User: An arginine juts from a helix of my target, a thioredoxin domain-containing protein from Hymenobacter, at a site made of helices, strands and loops. What does a nanobody need there?

The target sequence: MKIIDTNDEGLRTLIHDYPRVLAKFTSSNCPICELLAPPFERFALDTTYQTTAFLRLDASENPVARKMMDTKVAPFFVSYCRGQLVECDTLRTEEEVLQMLRQLQGCTDTAAVPV

The starting nanobody: QVQLVESGGGLVQAGGSLRLSCAASGRASSINVYGWFRQAPGKEREIVGAIRMYNGRTYYADSVRGRVTISRDYAQNTVYLQMNSLKPEDTAVYYCAADEFIYNLDGLKPEDFDYWGQGTQVTVSS

This is the structural model for those sequences.
Amino acid sequence: MKIIDTNDEGLRTLIHDYPRVLAKFTSSNCPICELLAPPFERFALDTTYQTTAFLRLDASENPVARKMMDTKVAPFFVSYCRGQLVECDTLRTEEEVLQMLRQLQGCTDTAAVPV
Amino acid sequence: QVQLVESGGGLVQAGGSLRLSCAASGRASSINVYGWFRQAPGKEREIVGAIRMYNGRTYYADSVRGRVTISRDYAQNTVYLQMNSLKPEDTAVYYCAADEFIYNLDGLKPEDFDYWGQGTQVTVSS
């Protein structure tokens, strides 16, 4: 699936449009954001994740994304299962992104959020 | 948007129990964290506790730890505050608050929450 460049308003709606969402928050002057851009695109196009939406937001332009990061820095990743926030953190390597993505695959299309 | 309605407040004797409810409507399925706050006359609004909807993790302020429990009914978009061993100093207006994006439950302040109920009065008599 093509990466969706979006903003705070789009994030709020898109997390409900797909069973699983992985969002990447970027900033200017972020070498690790650039390092992770190719693997992020590669994961988005991987048929293993074809029902997962991959989003990208510029945190400097999006106050809600900035608030979610709190004191952490870009690149900041946030996963959603059926509109519910599962986990978030600054990730620095392709393997860390893959681990968050793998954990997100435990979110089934029809499963209720755990009680 | 999200609308929150608290219920279950009232007059109770010291040592008694009350269960408050917060029913959410609108886009409530997008709420990640609910918080319970209270405000006594002449005091600032303070957190009582919070719950993260995805996994049910909770936080409780030290002033109420061991006496309150927050639980959720995810299917009904409702959260509860069970209060036991109530004291006169628990007398306050209790507010339900909600936010779509909060992740960490510690250090939460009223300004972190976008949605608020109108409050329900709890009065604990001696």

Advisor: That arginine, the target's Arg12, starts out paired with the binder's Glu100, numbering each chain sequentially. The binder's Phe101 also rests against it and against the target's Val64 and Met68. All structures are computed, and each mutation's effect is deduced from a model's assessment of the interface rather than measured.

User: The binder's Met53 grazes the target's Gln84 and Pro114, and Glu100 forms that salt bridge. What happens with Met53 to Ile and Glu100 to Pro?

Advisor: Predicted affinity is lower, and no reliable pose emerges. Proline removes the charge facing Arg12 and constrains the CDR3 backbone, a plausible cost, though Ile53 may contribute. The starting design remains the current lead.

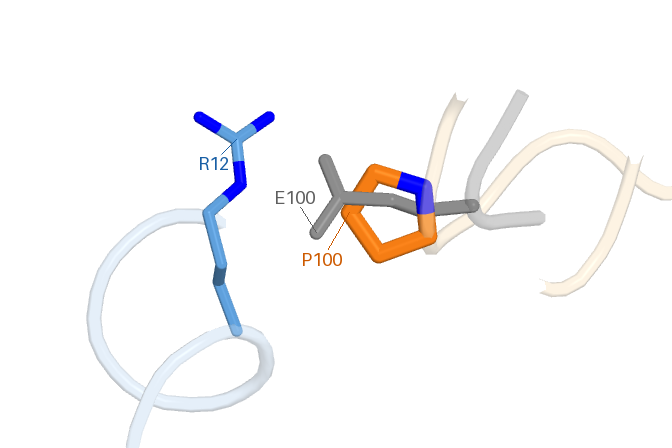
Glu100 to Pro beside the target's Arg12, with the old side chain gray, the new one orange and target residues blue. Dashes in these pictures mark polar contacts in a single prediction; some don't hold up in repeat predictions, and the text doesn't count them.

User: What about Tyr54 to Leu with Asp99 to His? The tyrosine lies against the target's Cys81 and Val86, and the aspartate pairs with its Lys67.

Advisor: This design is predicted to weaken binding. Its placement is uncertain, but leucine may cover the strands less well than a ring, and histidine cannot supply a negative charge.

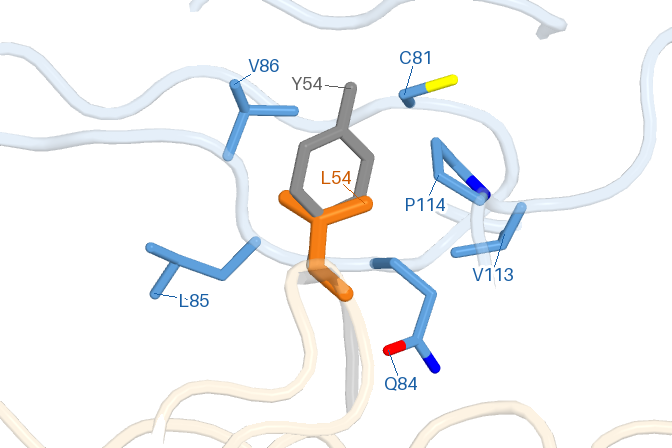
Tyr54 to Leu, overlaid on the earlier pose, near the target's Cys81, Val86 and Pro114.

User: Asn32 touches the target's Leu85. How does Asn32 to Leu fare alongside Met53 to Asn, at the position grazing Gln84 and Pro114?

Advisor: Predicted affinity decreases. Leucine might seem a natural partner for Leu85, but without a dependable pose, the contacts don't explain the result.

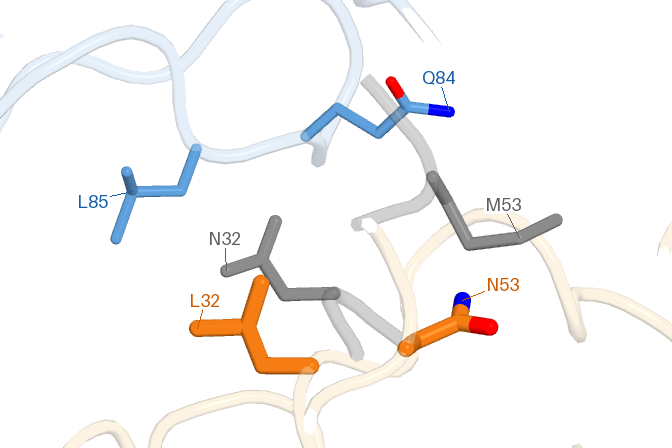
Asn32 to Leu and Met53 to Asn, with the target's Gln84 and Leu85.

User: Suppose Tyr54 to Leu, at the Cys81 and Val86 contact, comes with Asp114 to Arg. The binder's Asp114 only brushes the target's Lys67.

Advisor: Binding is predicted to weaken, with no clear docking position. Arginine could repel Lys67, though both designs containing Leu54 fall behind, so the lost ring may matter too.

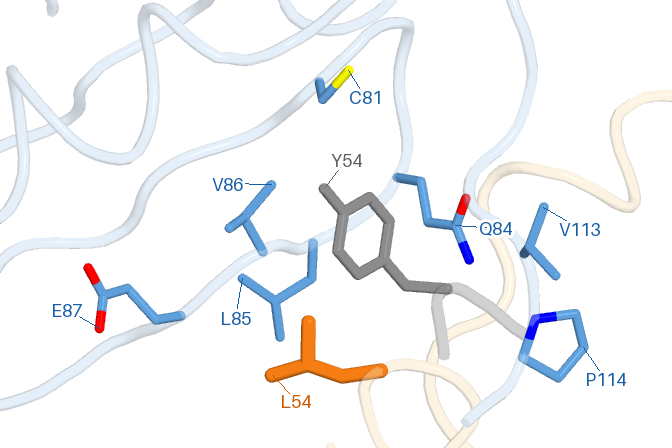
Tyr54 to Leu among target residues including Cys81, Val86 and Glu87.

User: In CDR1, Ser30 rests on the target's His16 and Asn32 on its Leu85. What do Ser30 to Asn and Asn32 to Ser do?

Advisor: They are predicted to strengthen binding, and both carry forward into the current lead. Asn30 keeps the His16 contact and adds a hydrogen bond to it, perhaps through its longer reach, while Ser32 still touches Leu85. Neither mutation can take sole credit.

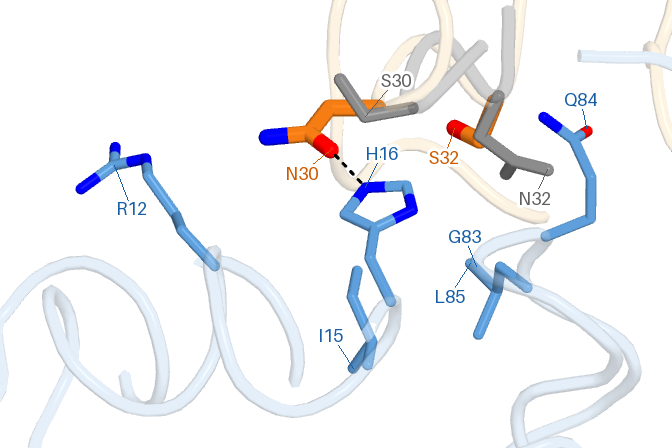
Ser30 to Asn and Asn32 to Ser near the target's His16, Gln84 and Leu85.

User: In this lead, Asp114 forms a salt bridge with the target's Lys67, and the binder's Lys109 has no consistent partner. What about Lys109 to Arg with Asp114 to Trp?

Advisor: Predicted affinity is much lower, and the binder cannot be placed with confidence. Losing the bridge may hurt in this combination, but an indirect effect of Arg109 is also possible.

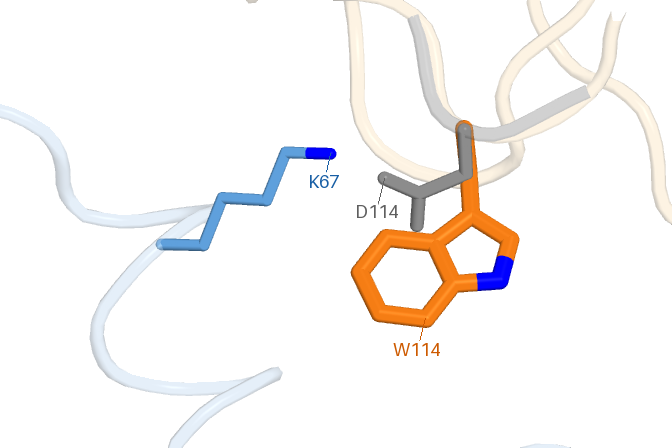
Asp114 to Trp, overlaid on the earlier pose, beside the target's Lys67.

User: And Asn30 to Pro with Tyr103 to Asp? Asn30 hydrogen-bonds to the target's His16, and Tyr103 lies across its Leu85, Glu87 and Cys88.

Advisor: Predicted affinity decreases sharply, leaving no trustworthy pose. Aspartate replaces a broad ring with a charge that may repel Glu87, and proline cannot make asparagine's side-chain hydrogen bond.

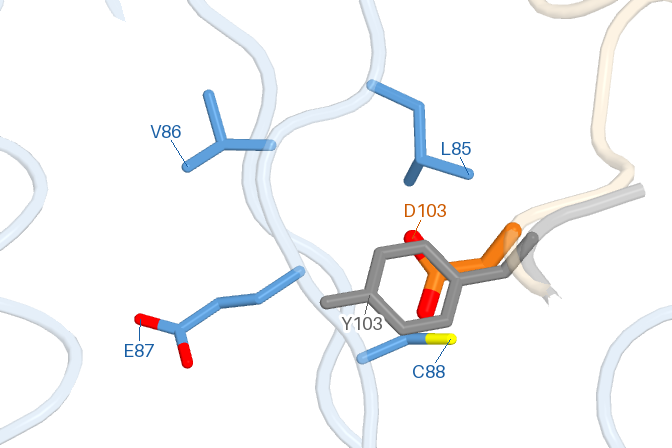
Tyr103 to Asp against the target's strand from Leu85 to Cys88.

User: Ser29 has a backbone hydrogen bond to the target's Gln84, and Asp99 pairs with Lys67. How do Ser29 to Gly and Asp99 to Asn compare?

Advisor: They are predicted to weaken binding. Gly29 keeps the backbone bond, whereas Asn99 hardly contacts Lys67. Asparagine is close to aspartate in shape, so the missing charge is a likely cause, although glycine's flexibility could also cost something.

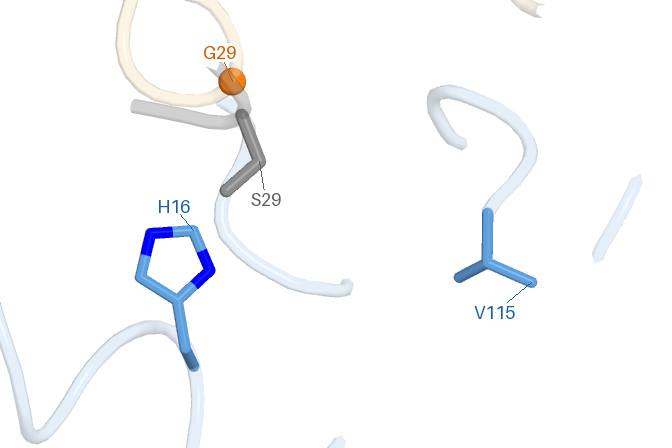
Ser29 to Gly, with the target's His16 and Val115.

User: What follows from Ile31 to Pro and Glu100 to Ile? Ile31 skims the target's Gln84, while Glu100 bridges to Arg12.

Advisor: Predicted affinity is far lower, and the pose is unresolved. Isoleucine cannot pair with the arginine's charge, and proline may distort CDR1.

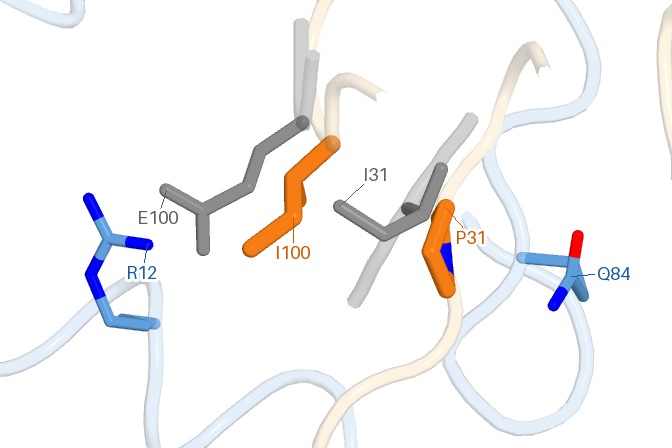
Glu100 to Ile and Ile31 to Pro, with the target's Arg12 and Gln84.

User: Take Glu100 to Met with Asp114 to Thr. These acids pair with the target's Arg12 and Lys67, respectively.

Advisor: The pair is predicted to weaken binding greatly. No convincing complex emerges, plausibly because two salt bridges disappear at once.

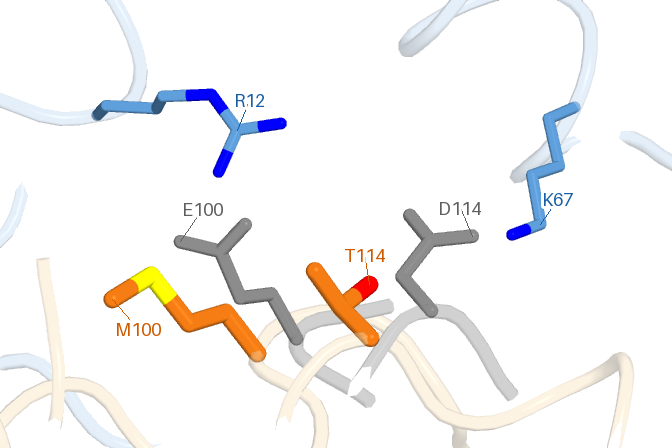
Glu100 to Met and Asp114 to Thr, with the target's Arg12 and Lys67.

User: Ser32 touches the target's Leu85, which Tyr103 covers along with Glu87 and Cys88. What about Ser32 to Asp and Tyr103 to Arg?

Advisor: Predicted affinity decreases steeply, with no settled pose. Arginine could in principle pair with Glu87, yet designs with either charge at 103 fare badly. That suggests this patch prefers a neutral ring, though here Asp32 also brings a charge near a leucine.

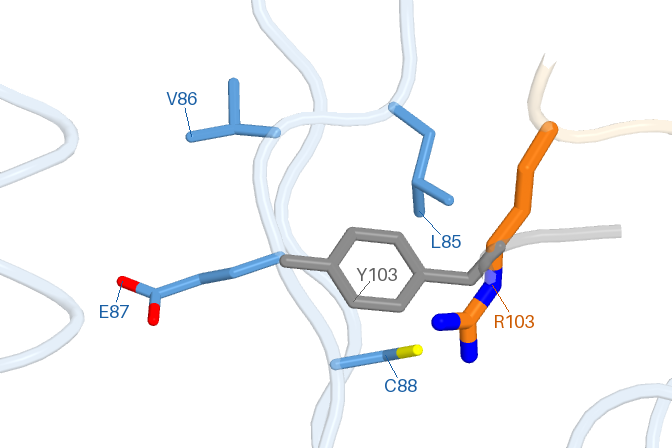
Tyr103 to Arg beside the target's Leu85, Val86, Glu87 and Cys88.

User: How about Ile31 to Val with Asp114 to Trp? Ile31 lightly touches the target's Gln84, and Asp114 has its bridge to Lys67.

Advisor: Predicted affinity is much higher, and this design becomes the current lead. Trp114 lies against the target's Arg12, while Val31 only brushes Gly83 and Gln84. The interface also rearranges. The binder's Arg27 gains contact with the target's Thr13 and His16, Ser32 hydrogen-bonds to the backbone of Leu85, and Asp99 now pairs with Arg12. The binder's Ser29 loses its bond to Gln84, and Asn30 its bond and packing with His16.

Aromatic rings suit arginine's flat, charged end, which may favor this arrangement. But the same tryptophan fares badly alongside Arg109 with Ile31 unchanged, so the gain belongs to the combination.

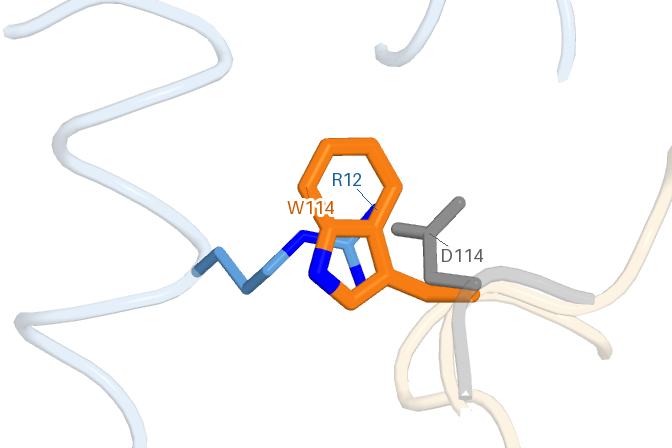
Asp114 to Trp beside the target's Arg12, with the old binder overlaid on the new pose.

User: Ser32 now touches Leu85 and bonds to its backbone, and Tyr54 meets the target's Val86 and Pro114. What do Ser32 to Gln and Tyr54 to Phe do?

Advisor: They are predicted to weaken binding substantially, and the placement becomes uncertain. Glutamine may be too long for serine's close approach to the strand. Phenylalanine keeps the ring, but a role for the lost hydroxyl cannot be excluded.

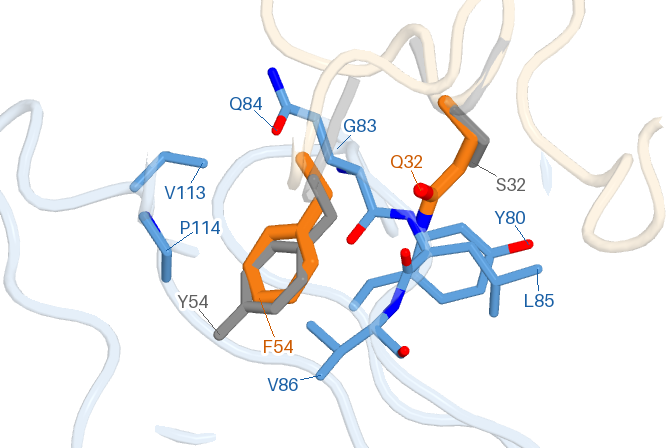
Tyr54 to Phe and Ser32 to Gln, overlaid on the earlier pose, near the target's Leu85, Val86 and Pro114.

User: The binder's Arg52 hydrogen-bonds to the target's backbone at Leu85 and Val86, and Asp99 pairs with Arg12. What about Arg52 to Tyr and Asp99 to Gly?

Advisor: Predicted affinity is far lower, without a reliable pose. Tyrosine probably cannot reproduce arginine's multiple hydrogen bonds, and glycine gives up the salt bridge.

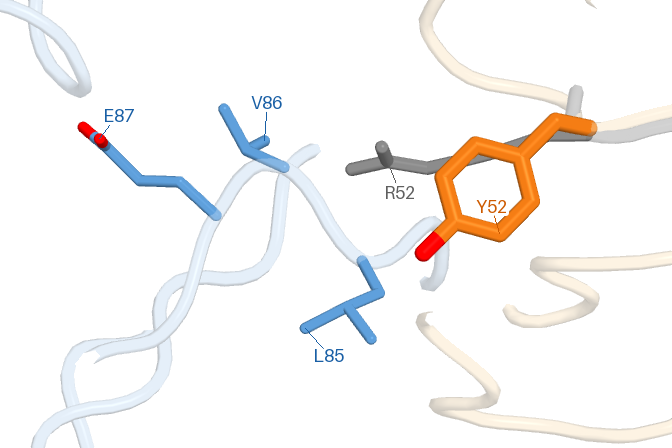
Arg52 to Tyr, overlaid on the earlier pose, with the target's Leu85, Val86 and Glu87.

User: And Asn30 to Ser with Asp99 to Phe? Asn30 now just grazes the target's His16, Arg82 and Gly83, while Asp99 has that Arg12 bridge.

Advisor: Predicted affinity decreases greatly, and no clear complex forms. Replacing a small acid with a bulky ring seems the likelier cause, since Asn30 makes so little contact, but the two effects aren't separated.

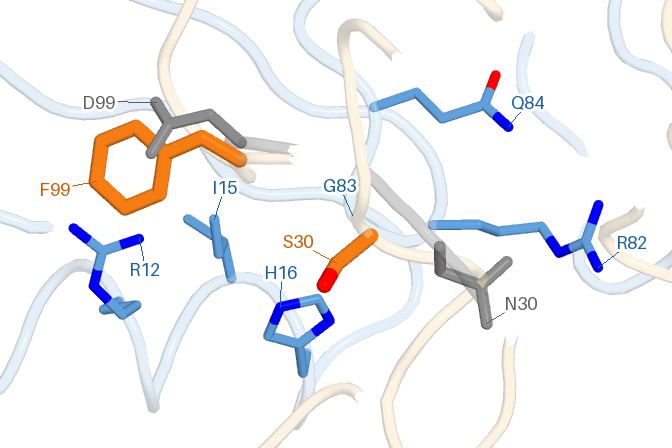
Asn30 to Ser and Asp99 to Phe, overlaid on the earlier pose, near the target's Arg12, His16, Arg82 and Gly83.

User: Which design is best overall?

Advisor: The one carrying Ser30 to Asn, Ile31 to Val, Asn32 to Ser and Asp114 to Trp. Its predicted affinity is much higher than the starting design's, and its interface is modelled with confidence.

Its sequence: QVQLVESGGGLVQAGGSLRLSCAASGRASNVSVYGWFRQAPGKEREIVGAIRMYNGRTYYADSVRGRVTISRDYAQNTVYLQMNSLKPEDTAVYYCAADEFIYNLDGLKPEDFWYWGQGTQVTVSS

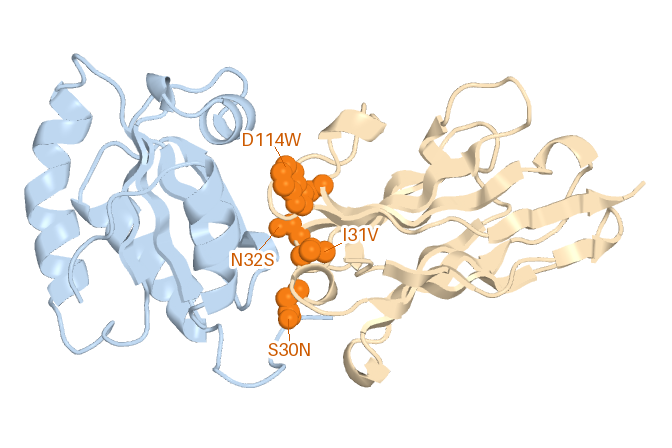
The final complex, with the target pale blue, the binder pale orange and side chains that differ from the start as orange spheres.

User: So what does this target want from a binder?

Advisor: On the helices, the predictions favor acids and aromatic rings from CDR3. The binder's Asp99 and Glu100 pair with the target's Arg12, while Phe101 and Trp114 lie against it. Phe101 also covers the target's Leu11, Val64 and Met68, and Glu100 hydrogen-bonds to its His16. Nearby, the binder's Asp112 pairs with Lys67, and its Arg27 bonds to Thr13.

Along the target's strand from Leu85 to Cys88, they favor partners for the backbone, namely a small Ser32 and a long Arg52, with Tyr54 and Tyr103 covering the surface. The framework's Arg72 and Tyr74 rest on the target's tail.

Because mutations come in pairs, lessons about single positions remain inferences. Still, the predictions argue against removing the acids at binder positions 99 and 100, putting a charge at 103, enlarging Ser32, replacing Arg52 or Tyr54, or introducing proline at 30, 31 or 100.